# Mutating a nanobody against a MerR family regulator

The surface covered by this nanobody was a stretch of helices rich in arginines, interspersed with glutamates and hydrophobic side chains. It belonged to a MerR family transcriptional regulator from Actinomycetota, and the sequence used may represent one domain of that protein. All structures and binding effects described here were computed, not measured.

Target sequence: MRIGELAELTGTTPRTLRYYEEVGLLGSAERRAQGTHRTYTQADVDRVREVIRLRDLLGLSLDQLSQLLEAESARAELRREYRASDDPHRRRQILERGLEHLETQLELVRSRREEIEQLEGELVARRHAVLHELAELGR

Starting nanobody: QVQLAESGGGLVQPGGSLRLSCSASGGDGIIDSMGWYRQAPGKQRELVASIELFLDSTTNYADSVKGRFTISRDNVEKRVYLEMNNLKPEDTAVYYCNAEEDNEDYWGQGTQVTVSS

Predicted structure:
């Protein structure tokens, strides 16, 4: 399928899909020569839908989402290497690198949570002020 | 420890189809991936297909089964399926469910798949 059909099936636009490709959110598809028509598969539809779902769920920017998913891909590779090795020294190195990726992922998620908590606090303060003014008017 | 229960093996003619199922239960750890390996007589156990269970449901397939086999997961249960289409005699093997729990591989007892005319 062409990029226009992919956009229709995923509820987005060709411009958004091109941006997803630029930031590395759309699979490991090979780079195309300039002037070559891109073709997409059902796997691309599924990938785009998952990216959109995670973006909406987490409220991350596309760059942050790309970092999150790159870290997850790196962790998956490290887990495969861990299971393929019996060397305790190599296993330690793999776990240490995996932990670095987890800390990156946690930092992204925790930063988003802190922003939401700050907004909640601001809304609570505004509610308090409104309730106080209502009480003054009902005196 | 995780316990794996497999089903769906059997005898089929070349070009036929089978669906394997595996469920995971009993473990206290984190399961990051599940999948299927197979072992033919006199050969080493080899990956057939795997699926990631966290964040991104990335699938991996052996080259020999790409386009013929499909791994999928149940969204609610720790359960995976292997749809096997256009089966060939070389697909004959014992198929083992695998789960990666806490960076270690765990295995089911295996189910026999036989492709013969």
């Amino acid at each position: 399928m062409r990029i226009g059909e992919l956009a229709e099936l995923t509820g987005t636009t060709p411009r958004t899909l091109r941006y997803y490709e630029e930031v590395g959110l759309l699979g490991s598809a090979e780079r195309r020569a300039q002037g070559t028509h891109r073709t997409y598969t059902q796997a691309d539809v599924d990938r785009v839908r998952e990216v959109i779902r995670l973006r909406d769920l987490l409220g991350l920017s596309l760059d942050q989402l790309s970092q999150l998913l790159e870290a997850e891909s790196a962790r998956a590779e490290l887990r495969r290497e861990y299971r393929a090795s019996d060397d305790p020294h190599r296993r330690r190195q793999i776990l240490e690198r995996g932990l670095e990726h987890l800390e990156t992922q946690l930092e992204l998620v925790r930063s988003r949570r802190e922003e939401i908590e700050q907004l909640e606090g601001e809304l609570v303060a505004r509610r308090h002020a409104v309730l106080h003014e209502l009480a003054e008017l009902g005196r | 420890q995780v316990q794996l229960a497999e089903s769906g093996g059997g005898l089929v003619q070349p070009g036929g189809s089978l669906r394997l199922s595996c469920s995971a239960s009993g473990g206290d750890g984190i399961i990051d991936s599940m999948g299927w390996y197979r072992q033919a007589p006199g050969k080493q156990r080899e990956l057939v297909a795997s699926i990631e269970l966290f964040l991104d449901s990335t699938t991996n397939y052996a080259d020999s089964v790409k386009g013929r086999f499909t791994i999928s997961r149940d969204n609610v249960e720790k359960r995976v399926y292997l749809e096997m289409n256009n089966l060939k005699p070389e697909d004959t093997a014992v198929y083992y469910c695998n789960a990666e729990e806490d960076n270690e591989d765990y295995w089911g007892q295996g189910t026999q798949v036989t492709v013969s005319s």

Each variant was built on the current lead, the best design up to that point, and compared with it.

## D to L at position 56 and E to F at position 104

This variant ranked higher and became the current lead. In CDR2, D56 had formed a salt bridge with target R47. Leucine instead packed against target R47, E50, L54 and L69, while neighboring binder S57 gained hydrogen bonds to E50. In CDR3, F104 gave up a salt bridge to target R91 and made little contact. The new hydrophobic packing plausibly outweighed the lost charge pairs, although neither mutation was tested alone.

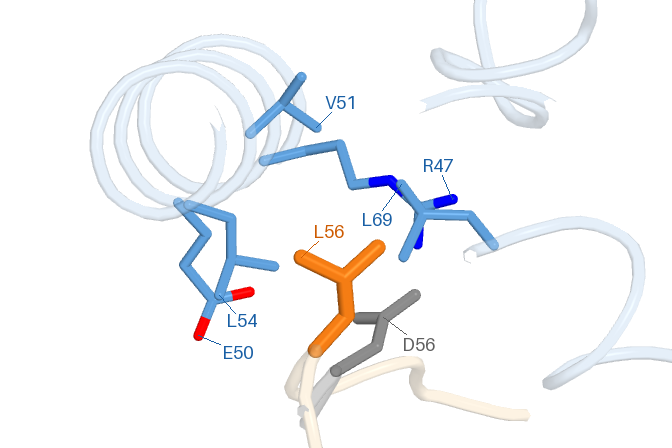
D to L at position 56 beside target R47, E50, L54 and L69, with the old side chain gray, the new one orange and target residues blue. These views use one predicted model apiece and draw its polar contacts as dashes; the discussion ignores those that don't recur across predictions.

## T to K at position 58 and D to G at position 105

Predicted affinity fell sharply, and the variant could not be placed reliably on the target. T58 in CDR2 had only grazed target R47, whereas D105 in CDR3 had formed a salt bridge with target R83. Removing an acid and adding a base may both have suited these arginines poorly.

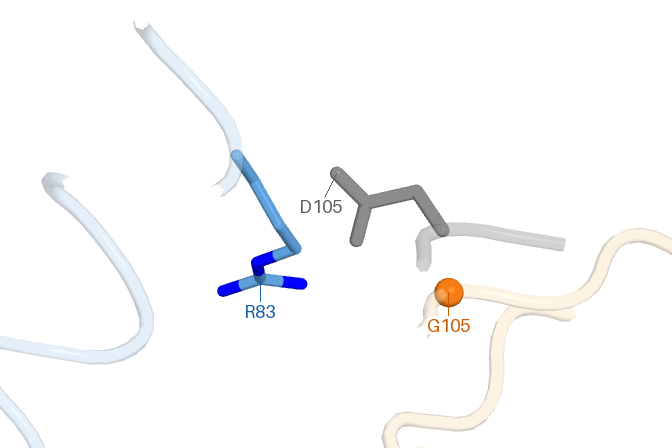
D to G at position 105, beside target R83.

## F to W at position 54 and N to L at position 103

The pair ranked far lower. Tryptophan in CDR2 still lay against target E72, and leucine in CDR3 extended the contact with target Y82 to L95. However, binder E52 lost its salt bridge to target R79, and binder S57 its backbone hydrogen bond to target E50. The larger ring may have displaced CDR2, outweighing new CDR3 contacts with target R83.

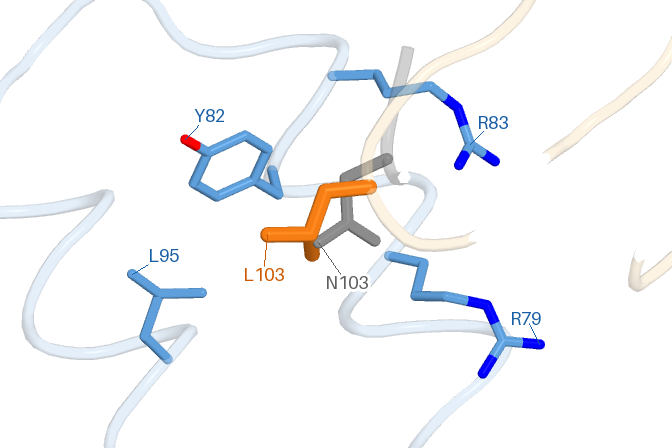
N to L at position 103, with target R79, Y82, R83 and L95.

## D to E at position 32 and F to I at position 54

These mutations were predicted to be very harmful together. D32 in CDR1 had paired with target R79, and binder F54 had rested on target E72. Charge and hydrophobicity were conserved, which suggested that shape mattered, but no dependable model of the complex emerged to show how.

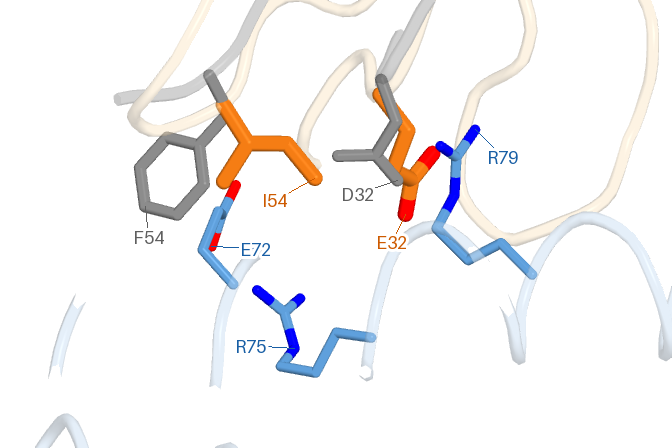
F to I at position 54 and D to E at position 32, near target E72, R75 and R79.

## L to Y at position 55 and D to S at position 105

This variant was predicted to bind much more weakly, and its placement was uncertain. L55 in CDR2 had packed against target E72, where tyrosine may have been too bulky. Serine, being neutral, could not replace the salt bridge from binder D105 to target R83.

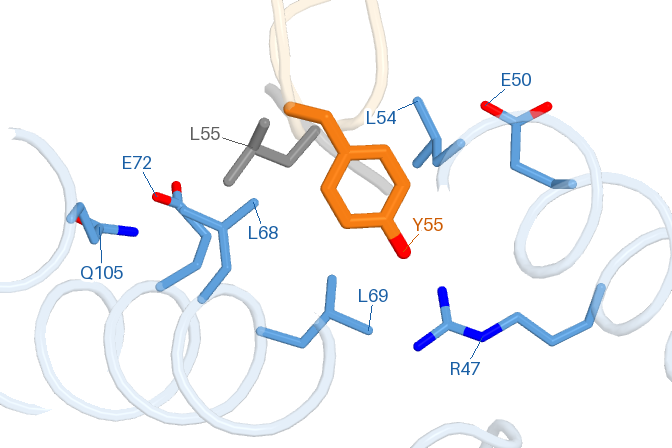
L to Y at position 55, with target residues including L54, L68, L69 and E72.

## T to Q at position 58 and D to W at position 105

The combination ranked far below the current lead. Glutamine, like threonine, only brushed target R47. Tryptophan lay against target R83 without the former salt bridge, and binder E100 stopped packing against that arginine. An aromatic ring thus seemed a poor substitute for a negative charge here.

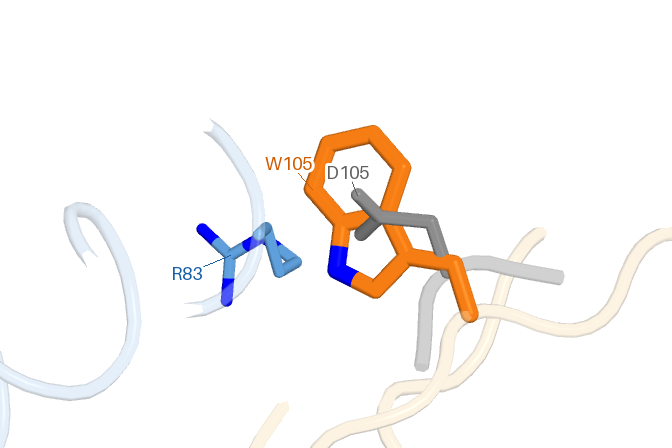
D to W at position 105, beside target R83.

## E to D at position 52 and F to L at position 54

Predicted affinity dropped steeply with these CDR2 mutations, and no trustworthy binding arrangement was found. Shortening binder E52 may have strained its salt bridge to target R79, while leucine removed the flat ring that had covered target E72. Either could have been responsible.

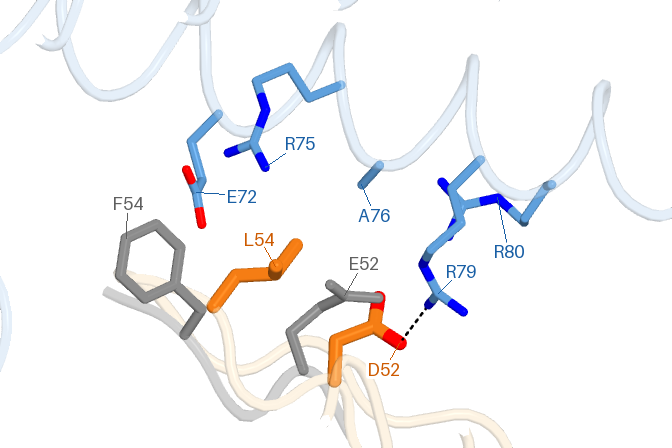
E to D at position 52 and F to L at position 54, near target E72, R75, A76, R79 and R80.

## L to V at position 56 and D to S at position 105

This pair was predicted to be strongly harmful, leaving the new contacts unresolved. Valine is shorter than leucine and may not have reached target L54 and L69. Serine also removed the charge facing target R83, so valine's own effect remained unknown.

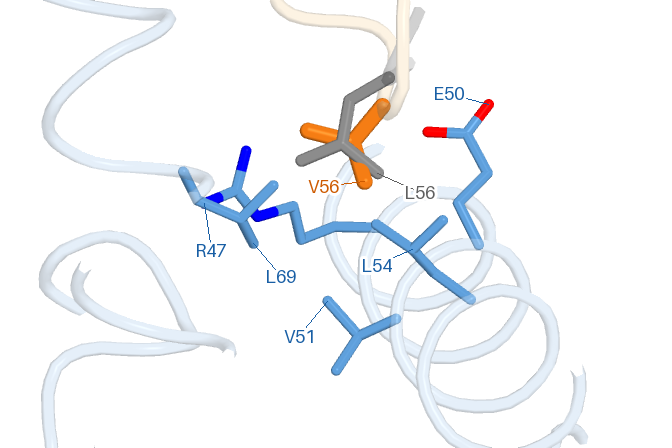
L to V at position 56, among target R47, E50, V51, L54 and L69.

## L to F at position 56 and S to R at position 57

The variant ranked lower. Phenylalanine kept leucine's partners and added target V51, and binder L55 gained a backbone hydrogen bond to target R53. Arginine, however, lost serine's hydrogen bonds to target E50 and brought a positive charge close to R53. Those costs may have masked any benefit from the larger ring.

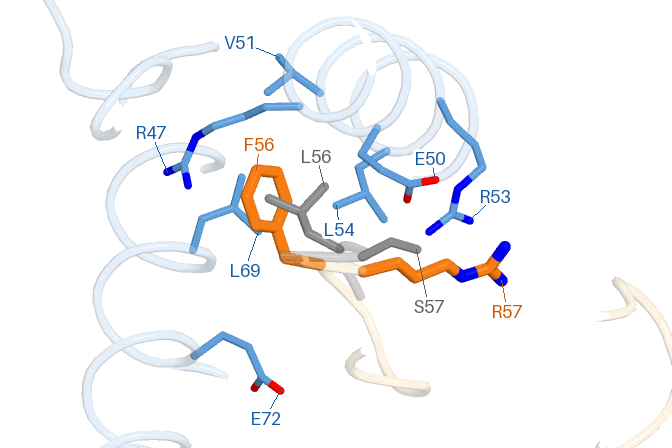
L to F at position 56 and S to R at position 57, with target residues including E50, V51, R53 and L54.

## N to Y at position 103 and F to K at position 104

Predicted affinity rose, and both CDR3 mutations were carried forward in a new current lead. Asparagine had packed only against target Y82, whereas tyrosine also reached R79 and L95. Its broad ring plausibly suited this mix of aromatic, arginine and aliphatic surfaces. Binder K104 stayed peripheral, just grazing target R83, although its contribution could not be separated from tyrosine's.

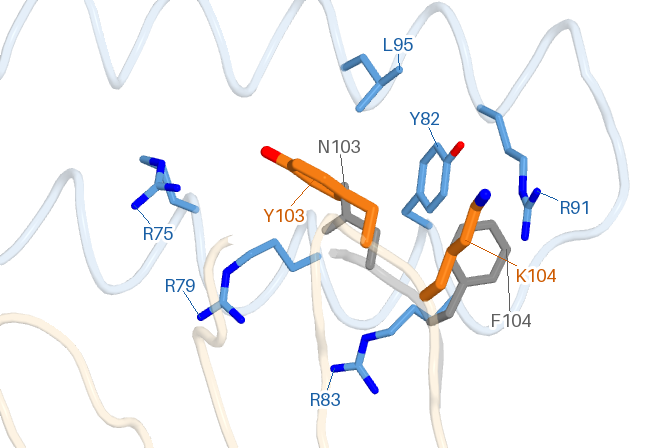
N to Y at position 103 and F to K at position 104, near target R79, Y82, R83, R91 and L95.

## D to Y at position 32 and E to Q at position 100

Against the updated lead, this variant ranked far lower. Tyrosine preserved the packing against target R79. In CDR3, E100 had formed salt bridges with both target R79 and R83, but glutamine retained only packing against R83. Removing two acids beside these arginines probably weakened the charge match.

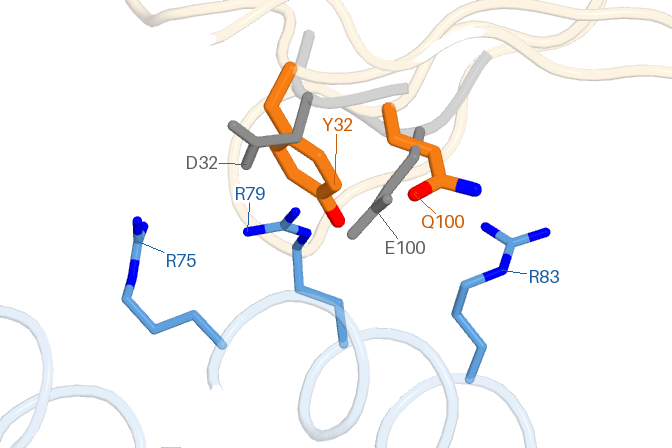
E to Q at position 100 and D to Y at position 32, with target R75, R79 and R83.

## L to Y at position 55 and D to S at position 105, on the updated lead

The pair was again predicted to bind far more weakly, with no reliable orientation on the target. Binder L55 had contacted target L68 and E72 in this lead, and D105 had still paired with target R83. The new CDR3 residues evidently did not compensate for replacing them.

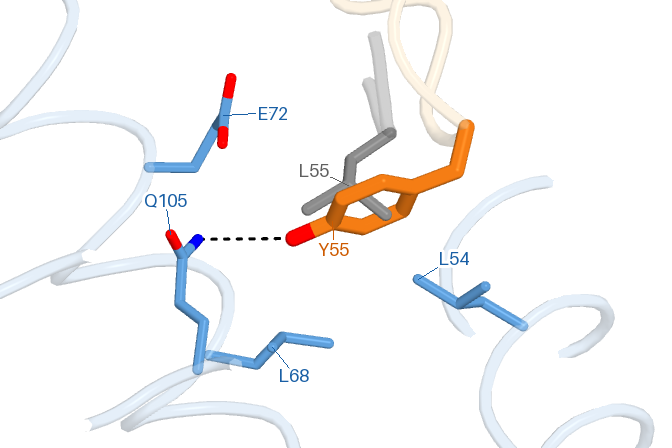
L to Y at position 55, near target L54, L68, E72 and Q105.

## D to E at position 32 and Y to L at position 103

Together these mutations were predicted to be harmless, ranking about level with the current lead, which was retained. The longer glutamate kept its contact with target R79 and gained a salt bridge to R75, but approached the negatively charged E72. Leucine held on to target R79 and Y82 while losing L95. Gains and losses may have canceled.

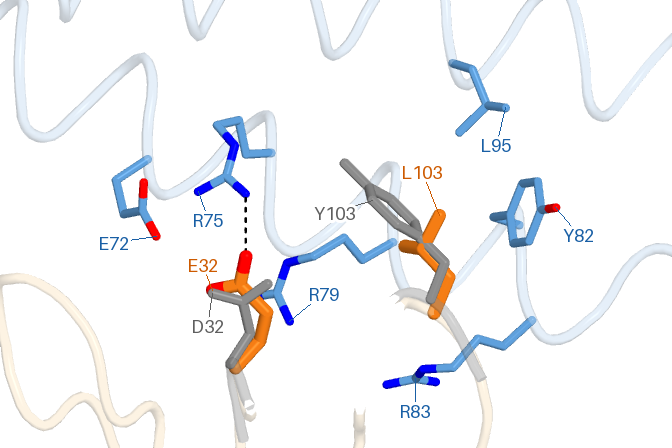
Y to L at position 103 and D to E at position 32, with target E72, R75, R79, Y82 and L95.

## D to N at position 32 and S to N at position 57

Predicted affinity fell. Binder N32 still touched target R79 but lacked a complementary charge, and N57 lost serine's hydrogen bonds to target E50. Nearby, binder L56 lost contact with target E50 and L54, while binder L55 traded target L68 for L54. This suggested that the small serine had helped seat CDR2.

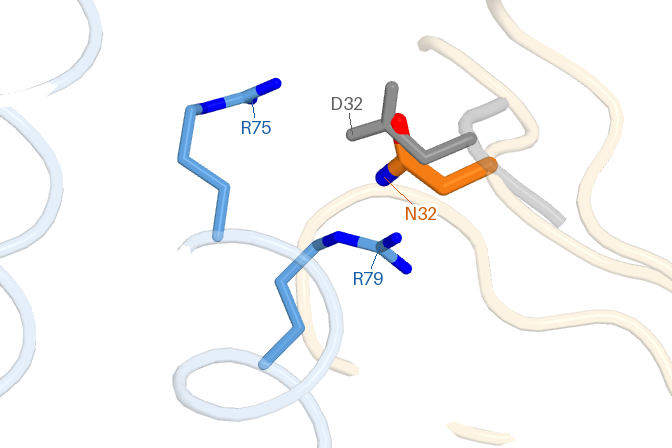
D to N at position 32, beside target R75 and R79.

## D to F at position 32 and E to D at position 52

This variant ranked much lower. Binder F32 packed against target R79, D52 kept the salt bridge to it, and framework Y37 gained a hydrogen bond to target R83. Yet binder E100 and Y103 no longer packed against R79, and binder L56 lost target L54. The mutations may have disturbed an arginine shared by all three loops.

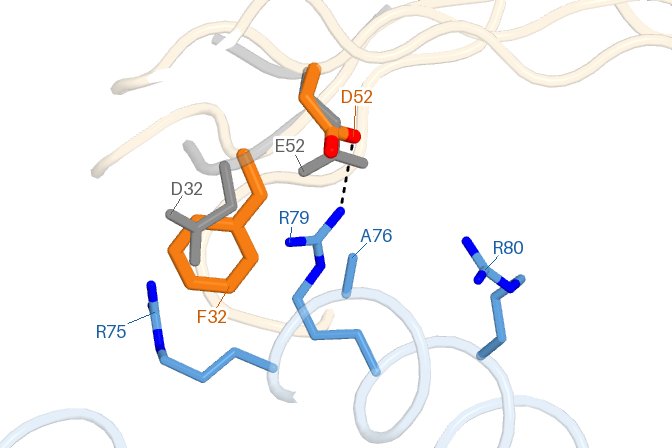
E to D at position 52 and D to F at position 32, near target R75, A76, R79 and R80.

## The final design and what this target wants

The best design carried D to L at position 56, N to Y at position 103 and, by way of phenylalanine, E to K at position 104. It ranked far higher than the starting nanobody, and its interface was predicted with moderate confidence.

Final nanobody: QVQLAESGGGLVQPGGSLRLSCSASGGDGIIDSMGWYRQAPGKQRELVASIELFLLSTTNYADSVKGRFTISRDNVEKRVYLEMNNLKPEDTAVYYCNAEEDYKDYWGQGTQVTVSS

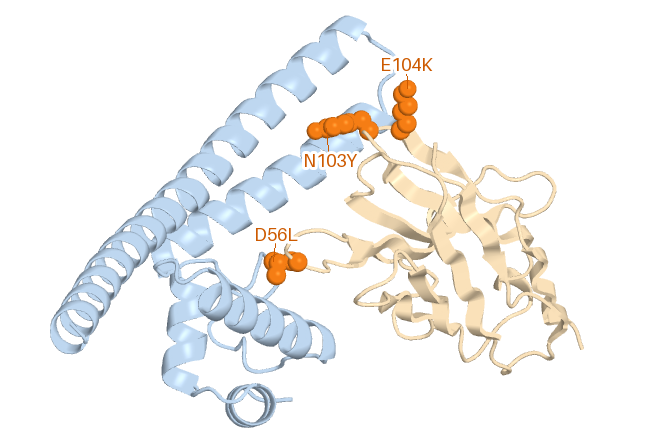
The final complex, with the target pale blue, the binder pale orange and side chains that differ from the start as orange spheres.

Because mutations came in pairs, preferences at single positions remained inferences. Around target R79 and R83, the predictions favored acids on the binder: E52, E100, D105 and an acidic residue at position 32. They also favored a large side chain such as tyrosine at binder position 103, against target Y82 and L95, while position 104 did not need its original salt bridge.

In CDR2, the predictions favored binder F54 and L55 against target E72, leucine at position 56 against target L54 and L69, and a small serine at position 57 to hydrogen-bond with target E50. They disfavored variants that neutralized binder positions 32, 100 or 105, shortened E52, replaced F54, or enlarged positions 55, 57 or 58.